User: How does this nanobody sit on its target, a bacterial Rieske domain-containing protein?

Target: MSTETSQTIRLASVKDIPEGEGREYRVGDLFVAIFRDQGEYYAIEDYCPHAGAPLNDGPVSQGAVTCMWHGWKFSLRDGSCMNIPRGFPVRTFPLKIEGEDIYVTLPTGDAPVNDMNQES

Starting nanobody: QVQLVESGGGLVQAGDSLRLSCAASGRTDSIKLMGWFRQAPGKERERVASIYVEDDSTDYADSVKGRFTISRDNAKRTLYLQMNTLKPEDTAVYYCAAVTTRLKTYWGQGTQVTVSS

Predicted starting complex, target first:
């Protein structure tokens, strides 16, 4: 049983994410990447568990993204690490499309940031 | 935001050494990971070496282990790549990259290294 809640928010338009690419979004302390692959959209945590590098700019192929720094490969559908034995997975987030709007369901248990750094 | 500028590239012969520099400016206190990537003509960009700012731990691509050394000078806000025993297959544009605590990746413009046999 969790004391955390979740929220469903509009992060993007379908037009913001070209086929085969990802885009980064920040909600509080949470970094989200949204990818488009073969016409489908996926939301994952934009944080490679190996080196802490973002995943949004990694190559996308056949339902997976590869981190540029050390080559860990993650399923966009379930976040599992596909190429490193016992590799840690990434979180995935529920996503739905209504019209052209992409909605993602995110946990709201993250504490407010101490420092409001805006870099995009 | 962070700006990165590479220097030190050039034309050298096989067996020579070169040292690349990458000057970082802007909000450099937020950088947590830095590295060098390279891209040869017709090939995908590849990681050469990386260094974590917190503890200076390093990692290298197998193709450069024992020949290249990544280091940094925090006071000068500069990342280095010492490249020894250069081979023609090291010919590429070399890029400096940095990741910040906001998970943003910044890239330099690149510096050409050409190694003739």

Model: All structures and binding outcomes here are predictions, with no experimental measurements behind them. Numbering is sequential, not an antibody scheme.

The binder's Leu33, Phe37, Arg47, Ser50, Ala97 and Val99 surround the target's loop residue Trp69. Binder Ser50 and Asp59 meet target His70, while Phe37 and Trp107 cover target Met68. In CDR3, Leu103 rests on target Phe31 and Tyr47, Lys104 forms a salt bridge with target Glu24, and Arg102 lies near target Arg26. This design is the first template, and any candidate that improves on the template replaces it.

User: Can the binder mutations T100A and T101G be regarded as beneficial?

Model: No, they are predicted to be detrimental. Neither CDR3 position holds a steady contact before or after, yet the salt bridge from Lys104 to target Glu24 disappears. The threonines may help shape the loop.

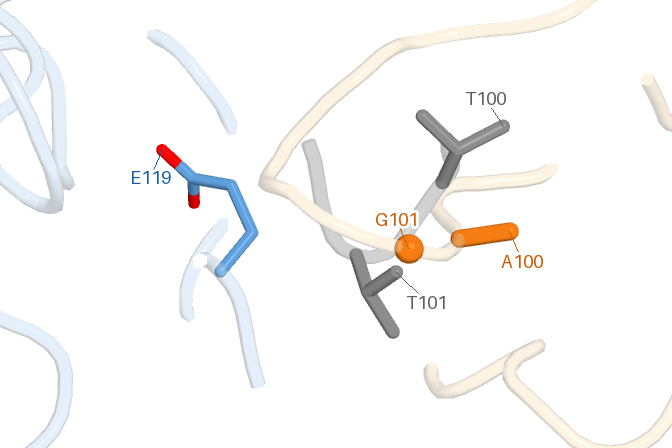
T100A and T101G near target Glu119, with old side chains gray, new ones orange and target residues blue. In every panel, a dashed line is a polar contact in that particular model; the text goes by what most predictions agree on, which may be fewer bonds.

User: Is K32R with Y52K beneficial, detrimental or neutral?

Model: Neutral, as modelled. In CDR1, Arg32 keeps lysine's hydrogen bond to the backbone of target Gly52 and trades packing there for a hydrogen bond to target Tyr47. In CDR2, Lys52 rests on target Ala51, which tyrosine only grazes. The new contacts bring no net gain, so the template stays.

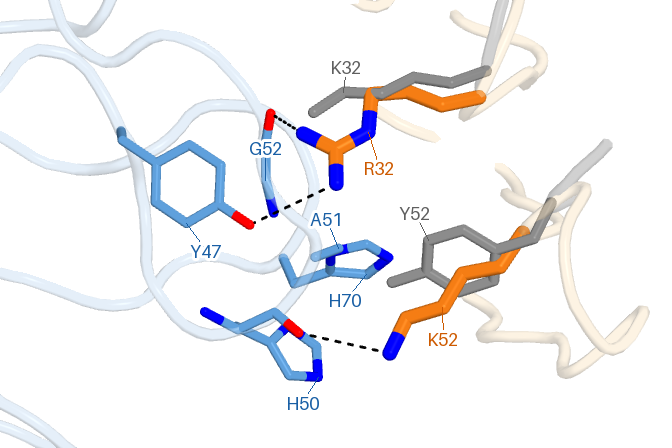
K32R and Y52K with target Tyr47, Ala51 and Gly52.

User: Does D59N strengthen the binder's hold?

Model: No, predicted binding stays roughly where it is. Aspartate and the similarly shaped asparagine both lie against target His70, suggesting this CDR2 contact needs no negative charge.

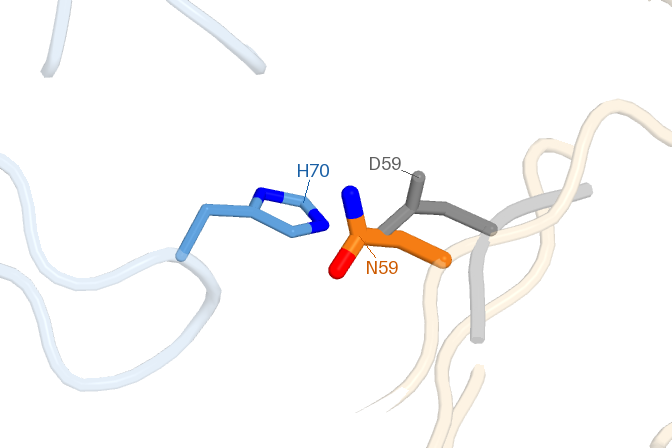
D59N beside target His70.

User: Is the binder worse than the template after R102L and L103I?

Model: No, it is predicted to bind better and becomes the template. Arg102 touches target Gln118 but puts a positive charge near target Arg26, whereas neutral Leu102 just brushes Arg26 and Phe31. Ile103 keeps target Phe31 and Tyr47 and adds Pro54. Less repulsion and fuller hydrophobic packing could both contribute.

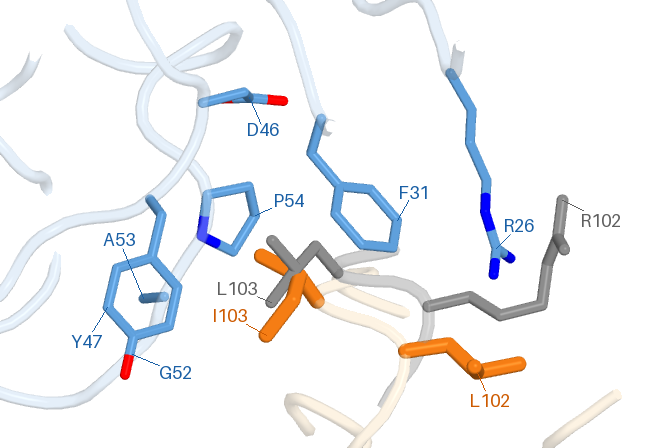
R102L and L103I with target Arg26, Phe31, Tyr47 and Pro54.

User: What would you anticipate from K32R with I103L?

Model: A predicted decline. Lys32 has no steady contact in this template, while Arg32 hydrogen-bonds to the backbone of target Ala51 and Gly52. Leu103, however, loses target Pro54. That loss may outweigh the new bonds, though the two mutations are not separated.

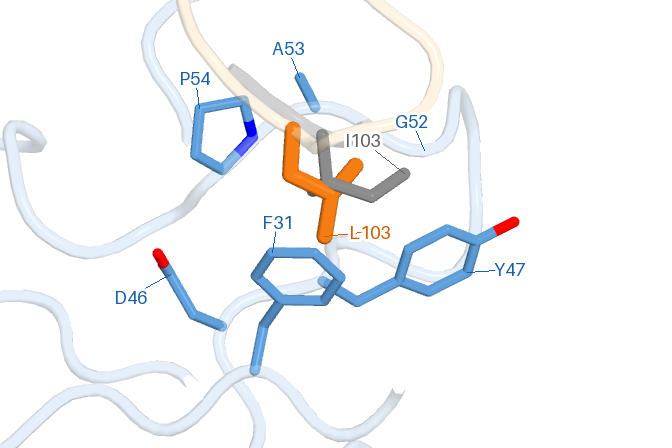
I103L with target Phe31, Tyr47 and Pro54.

User: Can L33V with Y52D be considered beneficial?

Model: No, the pair is predicted to be strongly detrimental, with no reliable bound arrangement. In the template, Leu33 lies against target Trp69, and Tyr52 against target Ala51 and His70. Shortening one and swapping the other's ring for a charge may strip away useful packing.

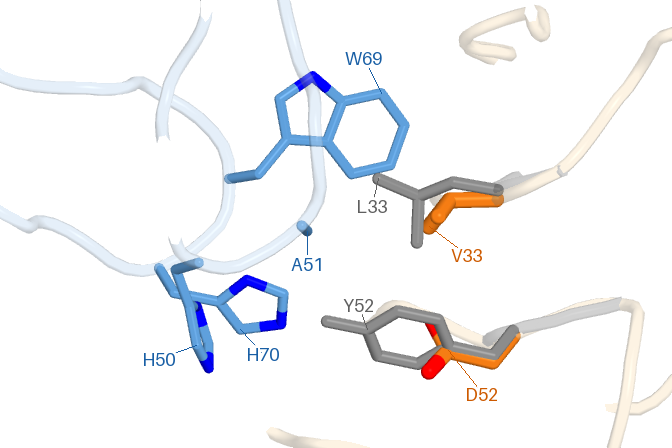
L33V and Y52D with target Ala51, Trp69 and His70.

User: Which label fits G35L with Y52D: beneficial, detrimental or neutral?

Model: Detrimental, heavily so in the prediction, and again the binder cannot be placed with confidence. Gly35 in CDR1 skims target Trp69, so leucine may crowd that ring. Y52D appears in both of these candidates, but neither isolates it.

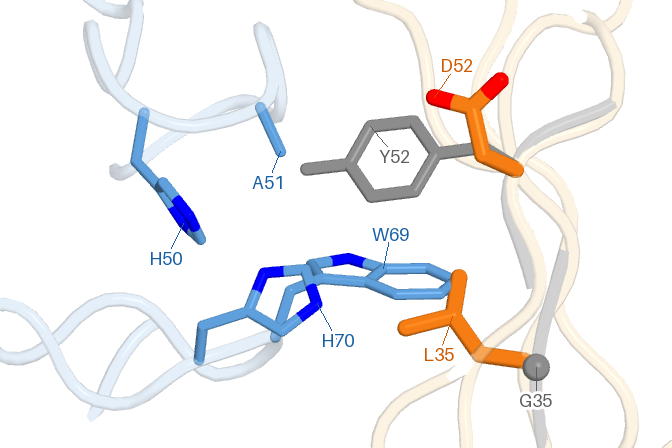
G35L and Y52D laid onto the template's pose, with target Ala51, Trp69 and His70.

User: Does K32T strengthen the hold on the target?

Model: Yes, it strengthens predicted binding and is carried forward. Neither lysine nor the shorter, uncharged threonine touches the target steadily here, so the contacts do not explain the gain.

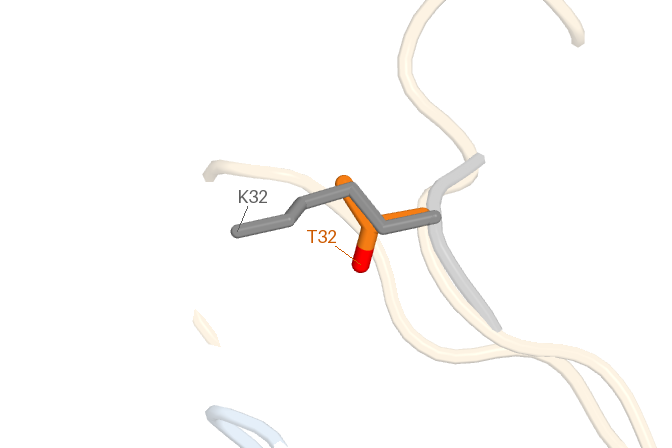
K32T, with no target residue close enough to be drawn.

User: Do M34S and K104H make a worse binder than the template?

Model: No, a better one by prediction, and both join the template. CDR1 position 34 only grazes target Trp69 as either methionine or serine. His104 replaces the salt bridge to target Glu24 with a hydrogen bond. A full positive charge seems unnecessary there, although neither mutation can be credited alone.

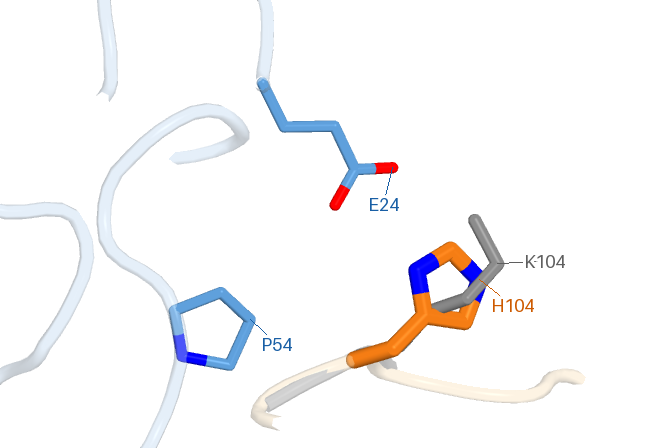
K104H with target Glu24 and Pro54.

User: What outcome would you expect from I103F?

Model: A steep decline in predicted binding. Phenylalanine keeps target Phe31 and Tyr47 but loses Pro54, and binder Leu33 loses its contact with target His70. The rigid ring probably fits this patch less well than compact isoleucine and shifts the binder.

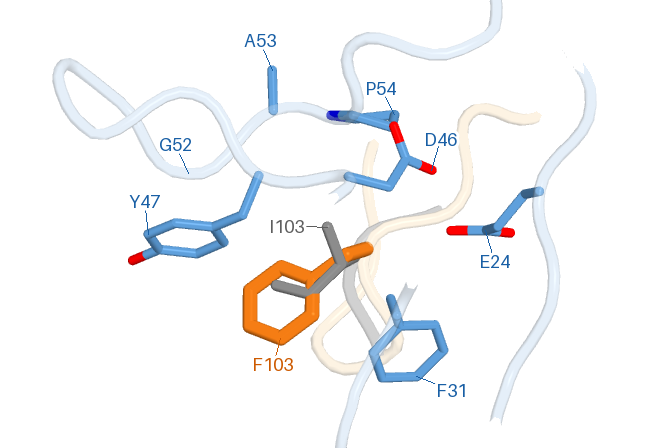
I103F with target Phe31, Tyr47 and Pro54.

User: Can D59T with I103L be regarded as beneficial?

Model: No, it is computed to be strongly detrimental. Thr59 still meets target His70, but Leu103 again gives up target Pro54, and binder Leu33 parts from His70. This fits a preference for isoleucine at 103, without ruling out harm from threonine.

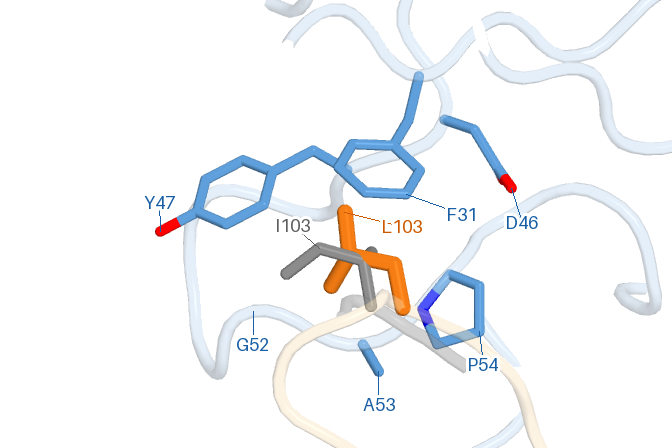
I103L with target Phe31, Tyr47 and Pro54.

User: Choose one label for L102Y with I103M: beneficial, detrimental or neutral.

Model: Detrimental, as predicted. Tyr102 leans on target Arg26, which leucine only brushes. Met103 retains isoleucine's partners and adds target Gly52 and Ala53, but binder Leu33 loses target His70. The larger side chains may gain local contact at the expense of the overall fit.

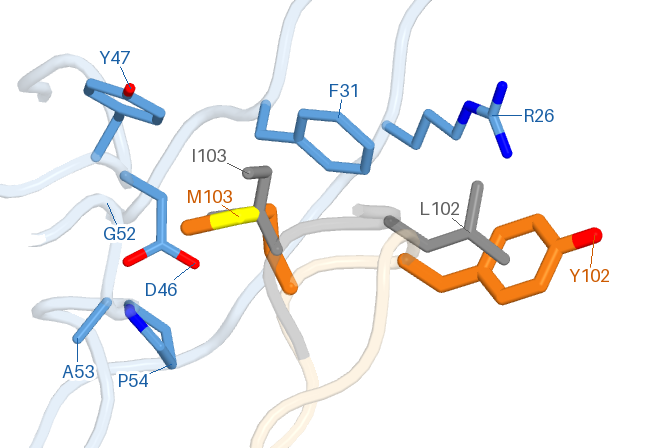
L102Y and I103M with target Arg26, Phe31, Tyr47 and Pro54.

User: Does D59N strengthen the current template's hold?

Model: No, modelled binding is about the same, and Asp59 stays. Asparagine preserves the contact with target His70, again suggesting that the charge matters little.

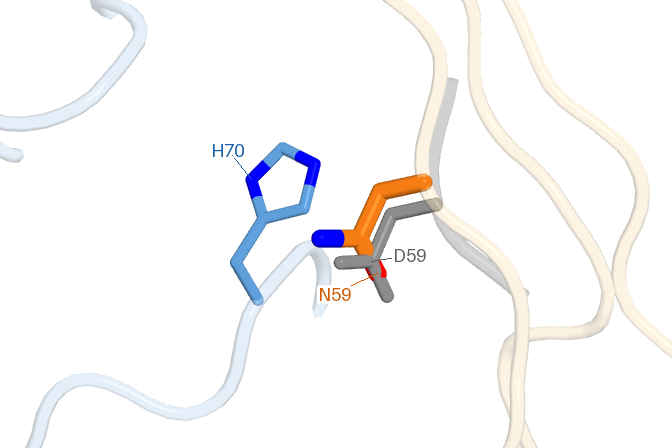
D59N next to target His70.

User: Is the binder worse after L33Y?

Model: Yes, it is predicted to bind far worse. Tyr33 keeps target Trp69 and gains packing and a backbone hydrogen bond with target Ala53, while binder Arg45 reaches target Met68. But position 33 leaves target His70, binder Ser50 loses its hydrogen bond to His70, and binder Val99 loses Ala53. The bulky ring appears to displace its neighbours.

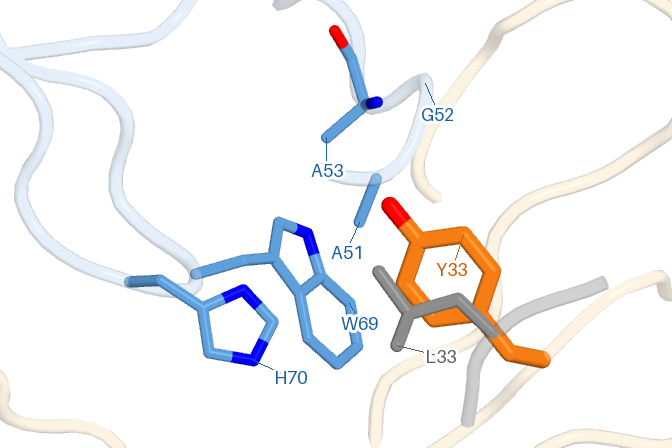
L33Y with target Ala53, Trp69 and His70.

User: If you tried G35M, what would you anticipate?

Model: A large predicted decline, with no dependable model of the complex. Glycine's lack of a side chain probably leaves room for target Trp69, room that methionine would fill.

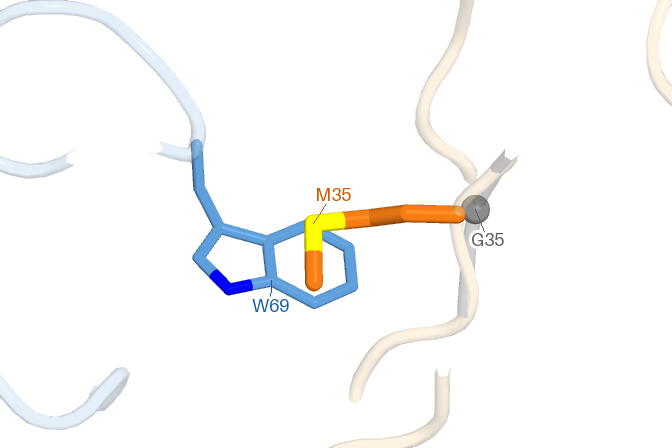
G35M laid onto the template's pose, with target Trp69.

User: Can G35P be regarded as beneficial?

Model: No, it is predicted to be severely detrimental, and no convincing pose emerges. Like leucine and methionine, proline adds bulk beside target Trp69. It also restricts the backbone and removes a hydrogen-bond donor, which could disturb the fold.

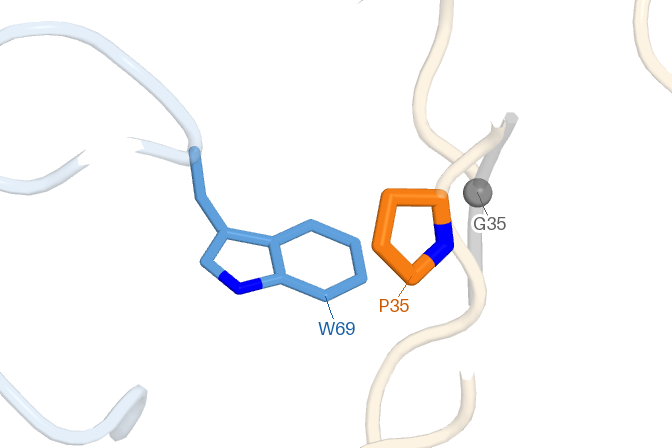
G35P laid onto the template's pose, with target Trp69.

User: Which design is best overall, and what does this target want?

Model: The best carries K32T, M34S, R102L, L103I and K104H. It has a confidently modelled interface and is predicted to bind far better than the starting nanobody.

Final design: QVQLVESGGGLVQAGDSLRLSCAASGRTDSITLSGWFRQAPGKERERVASIYVEDDSTDYADSVKGRFTISRDNAKRTLYLQMNTLKPEDTAVYYCAAVTTLIHTYWGQGTQVTVSS

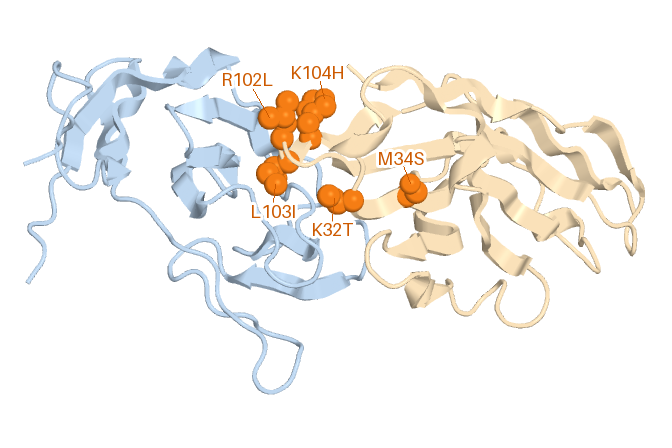
The whole final complex, with the target pale blue, the binder pale orange and side chains that differ from the start as orange spheres.

The predictions favor a snug, largely hydrophobic pocket for target Trp69, lined by binder Leu33, Phe37, Arg47, Ser50, Ala97 and Val99, with Gly35 leaving space. Binder Phe37 and Trp107 cover target Met68. Target His70 takes a hydrogen bond from Ser50 and accepts aspartate or asparagine at binder position 59.

In CDR3, they favor isoleucine at 103 against target Phe31, Tyr47 and Pro54. The best design pairs it with uncharged Leu102 near target Arg26 and hydrogen-bonding His104 at target Glu24. In CDR1, threonine is preferred to lysine at 32 for reasons unclear, and serine suits 34, at least alongside His104.

They argue against bulk at binder position 35 and aromatic rings at 33 or 103. Less certainly, since these changes come only in pairs, they disfavor aspartate at 52 and replacing Thr100 and Thr101. Added contacts are no gain in these predictions when the packing around target His70 gives way.